Biochemist: The target is an anti-sigma factor antagonist from Micromonosporaceae. How does an antibody Fv cover a site that mixes greasy side chains with arginines and aspartates?

Target: MTSINGRWSHRICRDGATATVALSGELDMTADPALTALLTAELDHPGTEEVRADLHAVTFIDSWTISTLVRTYRAAHAGGRRFVVTQPHGHVRRVLDVAGVLATLTAPPA

Starting design: VH: EVQLVQSGAEVKKPGASVKVSCKASGYTFLDYAIHWVRQAPGQGLEWMGRIMIFLAFTNYAQKFQGRVTMTRDTSISTAYMELSRLRSDDTAVYYCARDPANYWGQGTLVTVSS VL: QSVLTQPPSVSEAPRQRVTISCSGSSSNIGDLLFHWYQQLPGKAPKLLIYYNNRRPAGVSDRFSGSKSGTSASLAISGLQSEDEADYYCAASHYSGIPLVFGGGTKLTVL

Structure prediction before any mutation:
């Protein structure tokens, strides 16, 4: 689904207890509240134990979107579920690393 | 409503340290980073660094590396900035601001004089 | 070391339009995001424009921003006496850090 301003879109793929939210395009503060609602809905989906936010097609991320990912991570783990970011690359990976969240958000399951 | 309330003005001698507090309310403290920015009298704004509250991860401006420490106490929703080895050109108003710098504290004047 | 250069002062008559410039030096990274802050006497800065040309909720549409290459511009239309303030441009990378400020511009409404 493409956002109202056309800057980003998403696709959901479910496999067992894992929901993967494949995000595409440019993620900035205008992605909220839609991005928060999307990720929260997948965490709350019955039978879901893990939500993956896949960033392989994301070309831009900012500090406001980083805050959204951190909030989602905290909410998931407080509720006994996992939230993980997968496939950040290039500049997006560097932005997450500079912000100090890369290791935490991409940590593999135990 | 989002509020950042800072500690009161301080007078320090050269060589001392100062620790300014910034108490947050009206939002979930762990969800956001805090920036520290200072402004010397009659001068512009100068970024000092940022702390990502959840992980206590810090990024400091090169000018302050080695003299500044940014911490927080999550039990009282309070961020701290400590600047050591003070000198007279550290006299400034020190601000905290919630990332992405759209809510600011009221500022704390720190005066360094002999 | 990044430097953002602003004129020290600008002035204009009530109800007119003024533009404040902000120029990056060759030491600036070219793909920066520009922001603008208003600082009233004795007050903390207030965000007027972020990401080059966007306004936060509650900021009048009399304020507009633009970017061209490594330079940015703030325009204020319909000048009011309440607009007398210092105006700072700022630049950041996508992560929101570092945050670099210009020297500030004092606006006088004659």
């Amino acid at each position: 689904m493409t956002s109202i301003n056309g800057r980003w879109s998403h696709r959901i793929c479910r496999d067992g207890a894992t929901a993967t939210v494949a995000l595409s395009g440019e993620l900035d503060m205008t992605a909220d509240p839609a991005l928060t609602a999307l990720l929260t809905a997948e965490l709350d989906h019955p039978g879901t134990e893990e939500v993956r936010a896949d960033l392989h097609a994301v070309t831009f991320i900012d500090s406001w979107t980083i805050s959204t990912l951190v909030r989602t991570y905290r909410a998931a783990h407080a509720g006994g579920r996992r939230f993980v970011v997968t496939q950040p690359h290039g500049h997006v990976r560097r932005v997450l690393d500079v912000a100090g969240v890369l290791a935490t958000l991409t940590a593999p399951p135990a | 409503e989002v509020q950042l309330v800072q500690s009161g003005a301080e007078v320090k001698k050269p060589g001392a340290s100062v620790k300014v507090s910034c108490k947050a309310s009206g939002y979930t403290f762990l969800d956001y980073a805090i920036h520290w920015v200072r402004q010397a009298p009659g001068q512009g704004l100068e970024w000092m660094g940022r702390i990502m509250i959840f992980l206590a991860f810090t990024n400091y401006a090169q000018k302050f590396q080695g003299r500044v420490t940014m911490t927080r106490d999550t039990s009282i929703s309070t961020a701290y900035m400590e600047l050591s080895r003070l000198r007279s050109d550290d006299t400034a108003v020190y601000y905290c601001a919630r990332d992405p710098a759209n809510y600011w504290g009221q500022g704390t004047l720190v005066t360094v004089s002999s | 070391q990044s430097v953002l250069t602003q004129p020290p002062s600008v002035s204009e008559a009530p109800r007119q339009r003024v533009t404040i410039s902000c120029s990056g030096s060759s030491s600036n990274i070219g793909d920066l995001l520009f922001h603008w802050y208003q600082q009233l006497p004795g007050k903390a800065p207030k965000l007027l424009i972020y990401y080059n040309n966007r306004r936060p909720a509650g900021v009048s549409d009399r304020f507009s921003g633009s970017k061209s290459g490594t330079s940015a511009s703030l325009a204020i239309s319909g000048l009011q006496s309440e607009d007398e303030a210092d105006y700072y441009c700022a630049a950041s990378h996508y992560s929101g850090i570092p945050l670099v400020f210009g020297g500030g511009t004092k606006l006088t409404v004659l």

Structural biologist: It has to bury the greasy parts without stranding the charges. Every structure and outcome here is a computed prediction, not a measurement. Numbering runs sequentially along each chain; binder residues are called heavy or light, and the rest are the target's.

Biochemist: The first candidate has methionine in place of heavy Pro100, which rests on Trp64 from CDR-H3. What is expected?

Structural biologist: Binding is likely impaired. No reliable pose emerges; in these surroundings, the loop may depend on proline's rigidity.

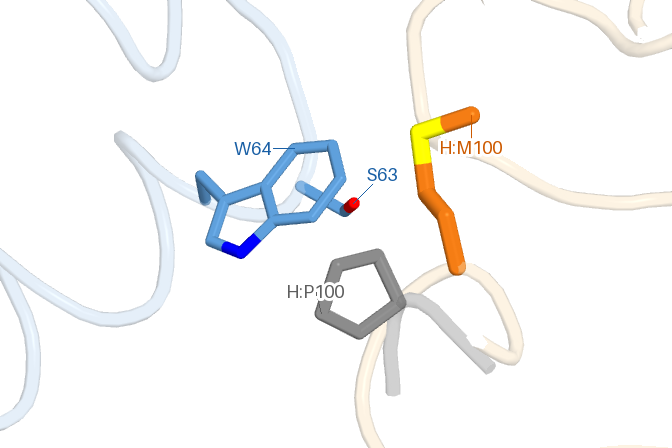
Methionine in place of heavy Pro100 near Ser63 and Trp64, with the old side chain gray, the new orange and target residues blue. Each close-up shows one of several predicted models, with close polar atoms joined by dashes; the text counts only contacts that most of the models share.

Biochemist: Heavy Arg50, in CDR-H2, hydrogen-bonds to the Ala99 backbone. Does lysine in its place strengthen binding?

Structural biologist: No, predicted binding weakens. The pose is uncertain, but lysine may lack the reach for that bond.

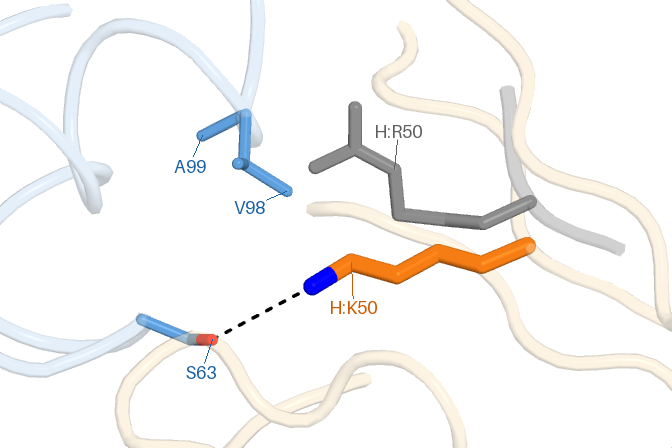
Lysine in place of heavy Arg50, near Val98 and Ala99.

Biochemist: Take isoleucine in place of heavy Leu30, which contacts Arg74; tryptophan for heavy Leu55, on Val101; tryptophan for light Tyr51, hydrogen-bonded to Asp62; and aspartate for light Ser95, grazing Ser63, Val95 and Val98. Does affinity mature?

Structural biologist: Predicted affinity erodes sharply. No dependable pose remains. The tryptophans may crowd the interface, but no mutation can be singled out.

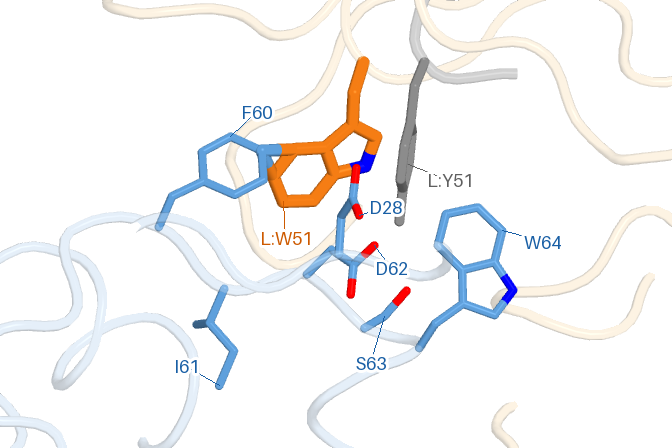
Tryptophan in place of light Tyr51, near Phe60 and Asp62.

Biochemist: With histidine in place of heavy Phe57, which lies against Ala99 and Gly100, does the binder attach better?

Structural biologist: Yes, it is predicted to, and this becomes the working design. Histidine keeps both contacts and hydrogen-bonds to the Val98 backbone, probably helping because its ring can both pack and donate a bond. Heavy Met52 and light Ser95 gain packing, though light Tyr94 loses a backbone bond to Ser63.

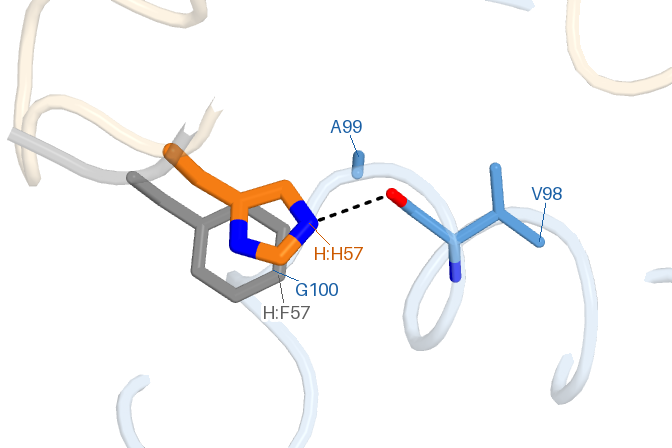
Histidine in place of heavy Phe57, near Val98, Ala99 and Gly100.

Biochemist: Heavy Asp31 contacts Ser67 and Arg71 and salt-bridges Arg74; heavy Phe54 covers Val70, Tyr73, Arg74 and Thr104. What is expected with tyrosine and asparagine in their respective places, plus phenylalanines for light Tyr50, on Met29, and light Tyr51, bonded to Asp62?

Structural biologist: Binding is likely much impaired. No pose is trustworthy. Losing a charge, a ring and hydroxyls together could explain it.

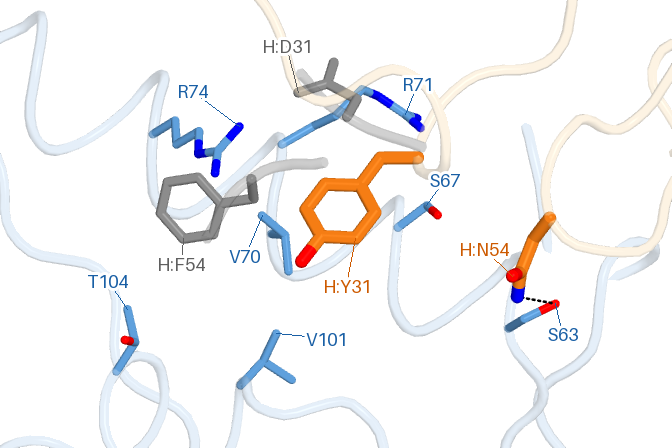
Tyrosine in place of heavy Asp31 and asparagine in place of heavy Phe54, near Val70, Arg71 and Arg74.

Biochemist: Does leucine alone in place of heavy Phe54, on that same patch, strengthen binding?

Structural biologist: No, modelled binding is weaker. Leucine keeps Val70 and Arg74 but misses Tyr73 and Thr104, suggesting that the ring's breadth matters.

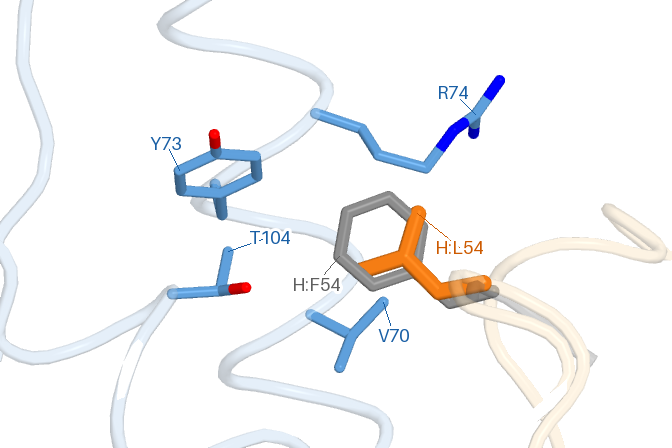
Leucine in place of heavy Phe54, near Val70, Tyr73, Arg74 and Thr104.

Biochemist: Light Ser95, in CDR-L3, now sits against Val95 and Val98. Would glycine in its place mature affinity?

Structural biologist: Predicted affinity stays flat, so serine remains. Glycine only brushes the target's Val95, so that packing apparently contributes little.

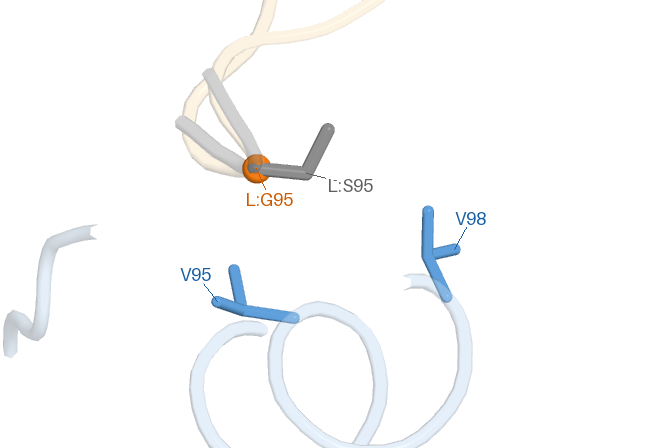
Glycine in place of light Ser95, near the target's Val95 and Val98.

Biochemist: Does the binder attach better with aspartate in place of heavy Phe54, whose ring spans Val70, Tyr73, Arg74 and Thr104?

Structural biologist: It is predicted to attach far less well. No convincing pose appears. Despite nearby Arg74, a small charged group presumably cannot replace broad nonpolar packing.

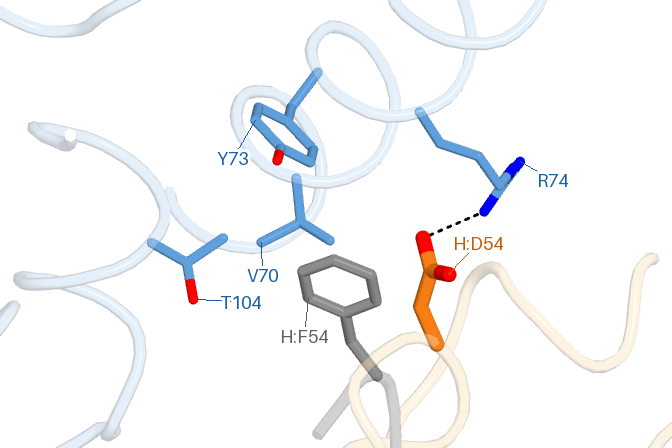
Aspartate in place of heavy Phe54, near Val70, Tyr73 and Arg74.

Biochemist: What about glutamine in place of heavy Asp31, the CDR-H1 partner of Ser67, Arg71 and Arg74?

Structural biologist: Binding is likely impaired. The backbone bond to Ser67 survives, but both arginine contacts go, and light Ser95 leaves Val95. The missing negative charge is the probable cause.

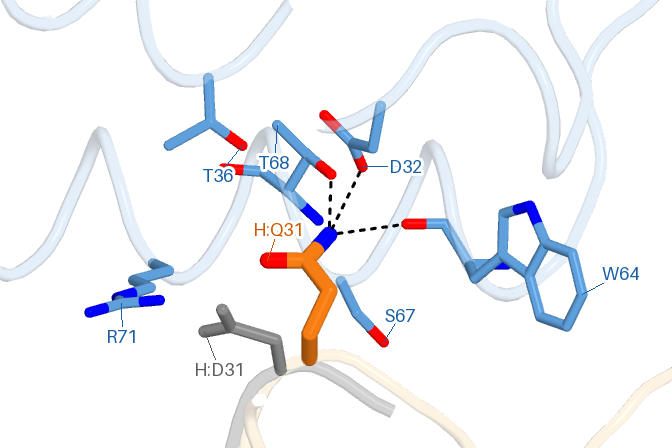
Glutamine in place of heavy Asp31 near Ser67 and Arg71, with the old binder laid onto the new pose.

Biochemist: Light Gly96, in CDR-L3, has no consistent target contact. Does phenylalanine in its place strengthen binding?

Structural biologist: Yes, in the prediction, and the working design adopts it. The ring only skims Ser63, so the benefit may be indirect. Heavy Met52 shifts from Ala99 to Val70 and Val101, and light Tyr94 gains Arg94, while heavy His57 loses Ala99 and light Ser95 loses Val95.

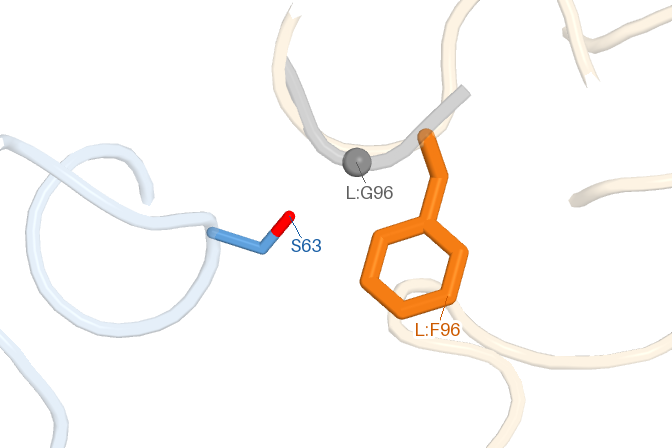
Phenylalanine in place of light Gly96, near Ser63.

Biochemist: Consider tyrosine in place of heavy Met52, on Val70 and Val101; histidine for heavy Leu55, on Thr104; methionine for heavy Asn59, bonded to the Val98 backbone; and phenylalanine for heavy Arg98, grazing Trp64. Does affinity mature?

Structural biologist: No, computed affinity falls steeply. Tyrosine moves to Ile66, histidine bonds to Thr104, methionine meets Val98 and phenylalanine meets Trp64. These contacts may not repay the lost valine packing and asparagine bond, but the blame cannot be divided.

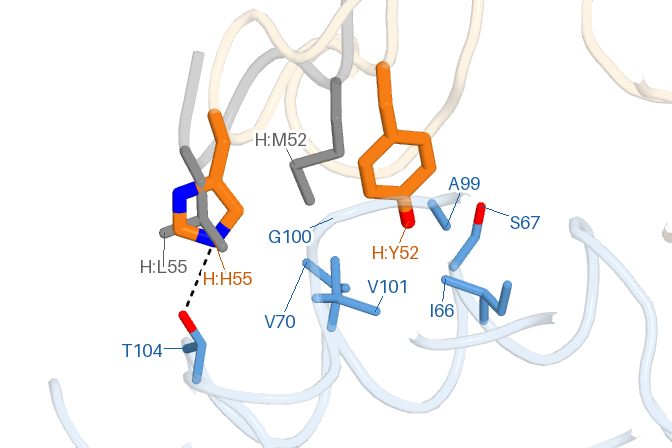
Tyrosine in place of heavy Met52 and histidine in place of heavy Leu55, near Ile66, Val101 and Thr104.

Biochemist: Suppose glycines go in place of heavy Met52, on those valines, heavy Pro100, brushing Ser63 and Trp64, and light Ser95, now bonded to Ser63. Add lysine for light Arg54, which salt-bridges Glu26 and Asp28 near Arg7. Does it attach better?

Structural biologist: Less well, by prediction. Lysine keeps both bridges and adds Phe60, but the glycines make little contact. Lost packing and looser loops are plausible causes, neither isolated.

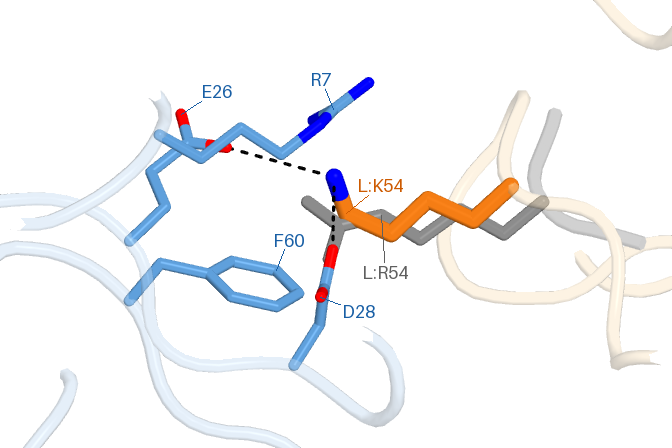
Lysine in place of light Arg54, near Arg7, Glu26, Asp28 and Phe60.

Biochemist: Heavy Tyr32, in CDR-H1, leans on Ser67. What is expected from phenylalanine in its place?

Structural biologist: Binding is likely comparable, so tyrosine stays. The ring still meets Ser67, suggesting that the hydroxyl is dispensable.

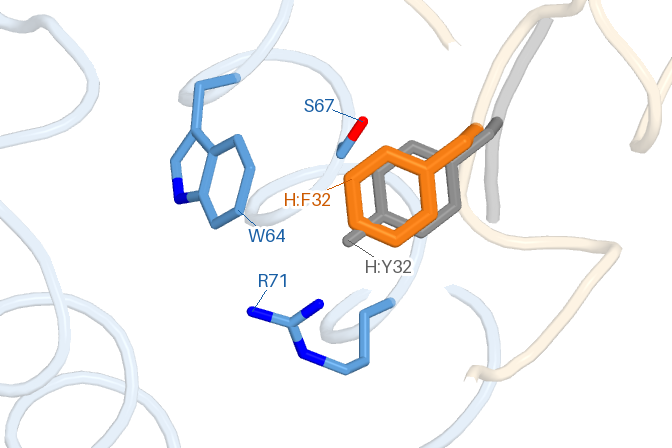
Phenylalanine in place of heavy Tyr32, near Trp64, Ser67 and Arg71.

Biochemist: Does glutamate in place of heavy Met52, against Val70 and Val101, strengthen binding?

Structural biologist: No, predicted binding is about the same, and methionine stays. Glutamate keeps only Val101; perhaps its carbon stem supplies enough packing.

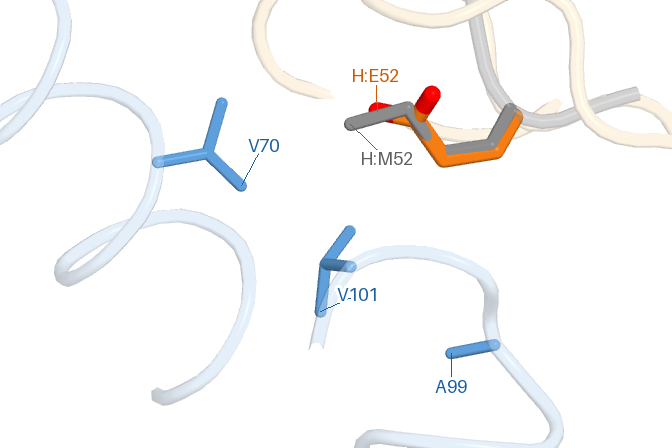
Glutamate in place of heavy Met52, near Val70 and Val101.

Biochemist: Would phenylalanine in place of heavy Leu55, which touches Thr104, mature affinity?

Structural biologist: No, modelled affinity erodes. The ring keeps Thr104 and reaches Val101, but heavy Met52 loses Val101, so the extra bulk may displace a neighbor.

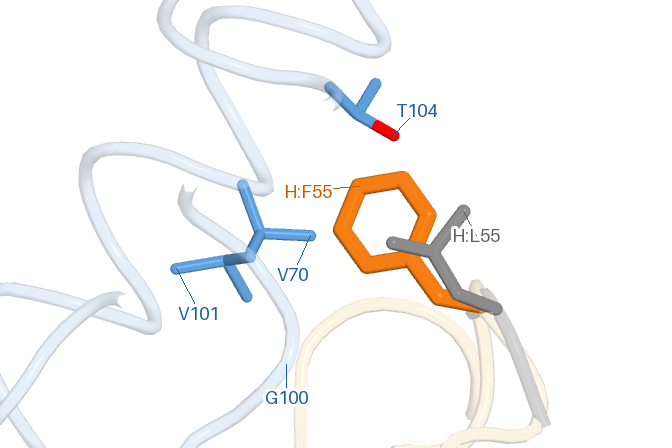
Phenylalanine in place of heavy Leu55, near Val101 and Thr104.

Biochemist: Take phenylalanine in place of heavy Tyr32, on Ser67, and methionine for heavy Pro100, brushing Ser63 and Trp64. Add glycine for heavy Ala33 and isoleucine for light Pro98, neither in stable target contact. Does it attach better?

Structural biologist: Yes, by prediction, and all four enter the working design. Phenylalanine adds Trp64, methionine packs against Met29 and Trp64, isoleucine grazes Val98, and glycine makes no lasting contact. Heavy Asp99 trades its Ser63 bond for packing, and light Arg54 leaves Glu26 and Arg7. Better burial of Trp64 may help, but credit belongs to the set: alone, the phenylalanine is neutral, and the methionine hurts the starting design.

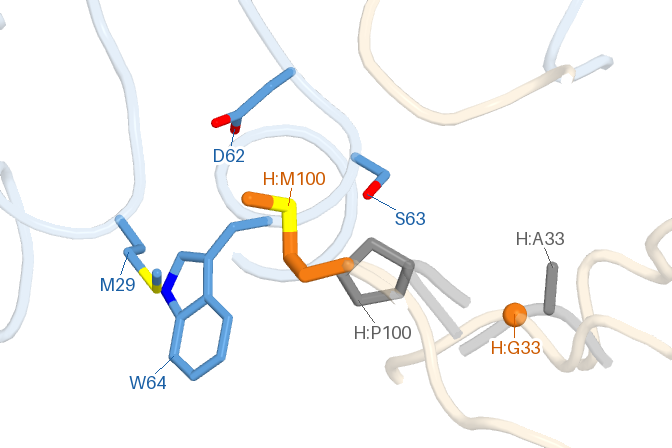
Methionine in place of heavy Pro100 and glycine in place of heavy Ala33, near Met29 and Trp64.

Biochemist: Which design is best overall?

Structural biologist: That one, carrying heavy Phe32, Gly33, His57 and Met100 with light Phe96 and Ile98. It is predicted to bind far better than the start, with a confidently modelled interface.

Final design: VH: EVQLVQSGAEVKKPGASVKVSCKASGYTFLDFGIHWVRQAPGQGLEWMGRIMIFLAHTNYAQKFQGRVTMTRDTSISTAYMELSRLRSDDTAVYYCARDMANYWGQGTLVTVSS VL: QSVLTQPPSVSEAPRQRVTISCSGSSSNIGDLLFHWYQQLPGKAPKLLIYYNNRRPAGVSDRFSGSKSGTSASLAISGLQSEDEADYYCAASHYSFIILVFGGGTKLTVL

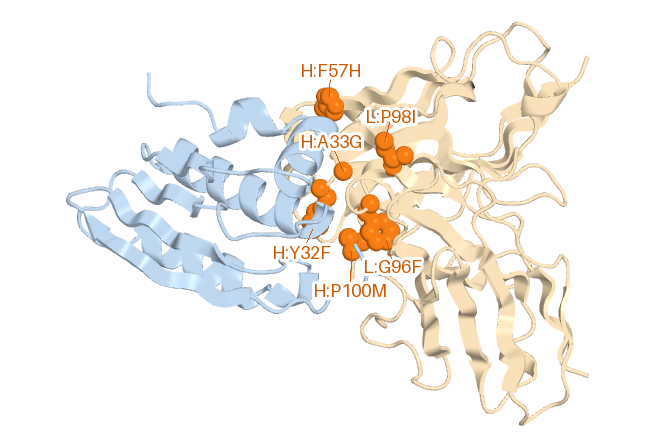
The whole final complex, with the target pale blue, the binder pale orange and side chains that differ from the start as orange spheres.

Biochemist: So what does this target want?

Structural biologist: The predictions favor an aromatic ring at heavy 54 over Val70 and Tyr73, a negative charge at heavy 31 facing Arg71 and Arg74, and a hydrogen-bonding ring at heavy 57 beside the Val98 backbone. They also favor phenylalanine at light 96 and, with their accompanying mutations, nonpolar side chains at heavy 32 and 100 around Trp64. Heavy Asn59 and light Tyr51 and Arg54 supply polar contacts to Val98, Asp62 and Asp28, though none is tested alone. Heavy 52 tolerates glutamate, and light 95 tolerates glycine in an earlier design. The predictions argue against shrinking or charging heavy 54, neutralizing heavy 31, enlarging heavy 55, lysine at heavy 50, and methionine at heavy 100 by itself.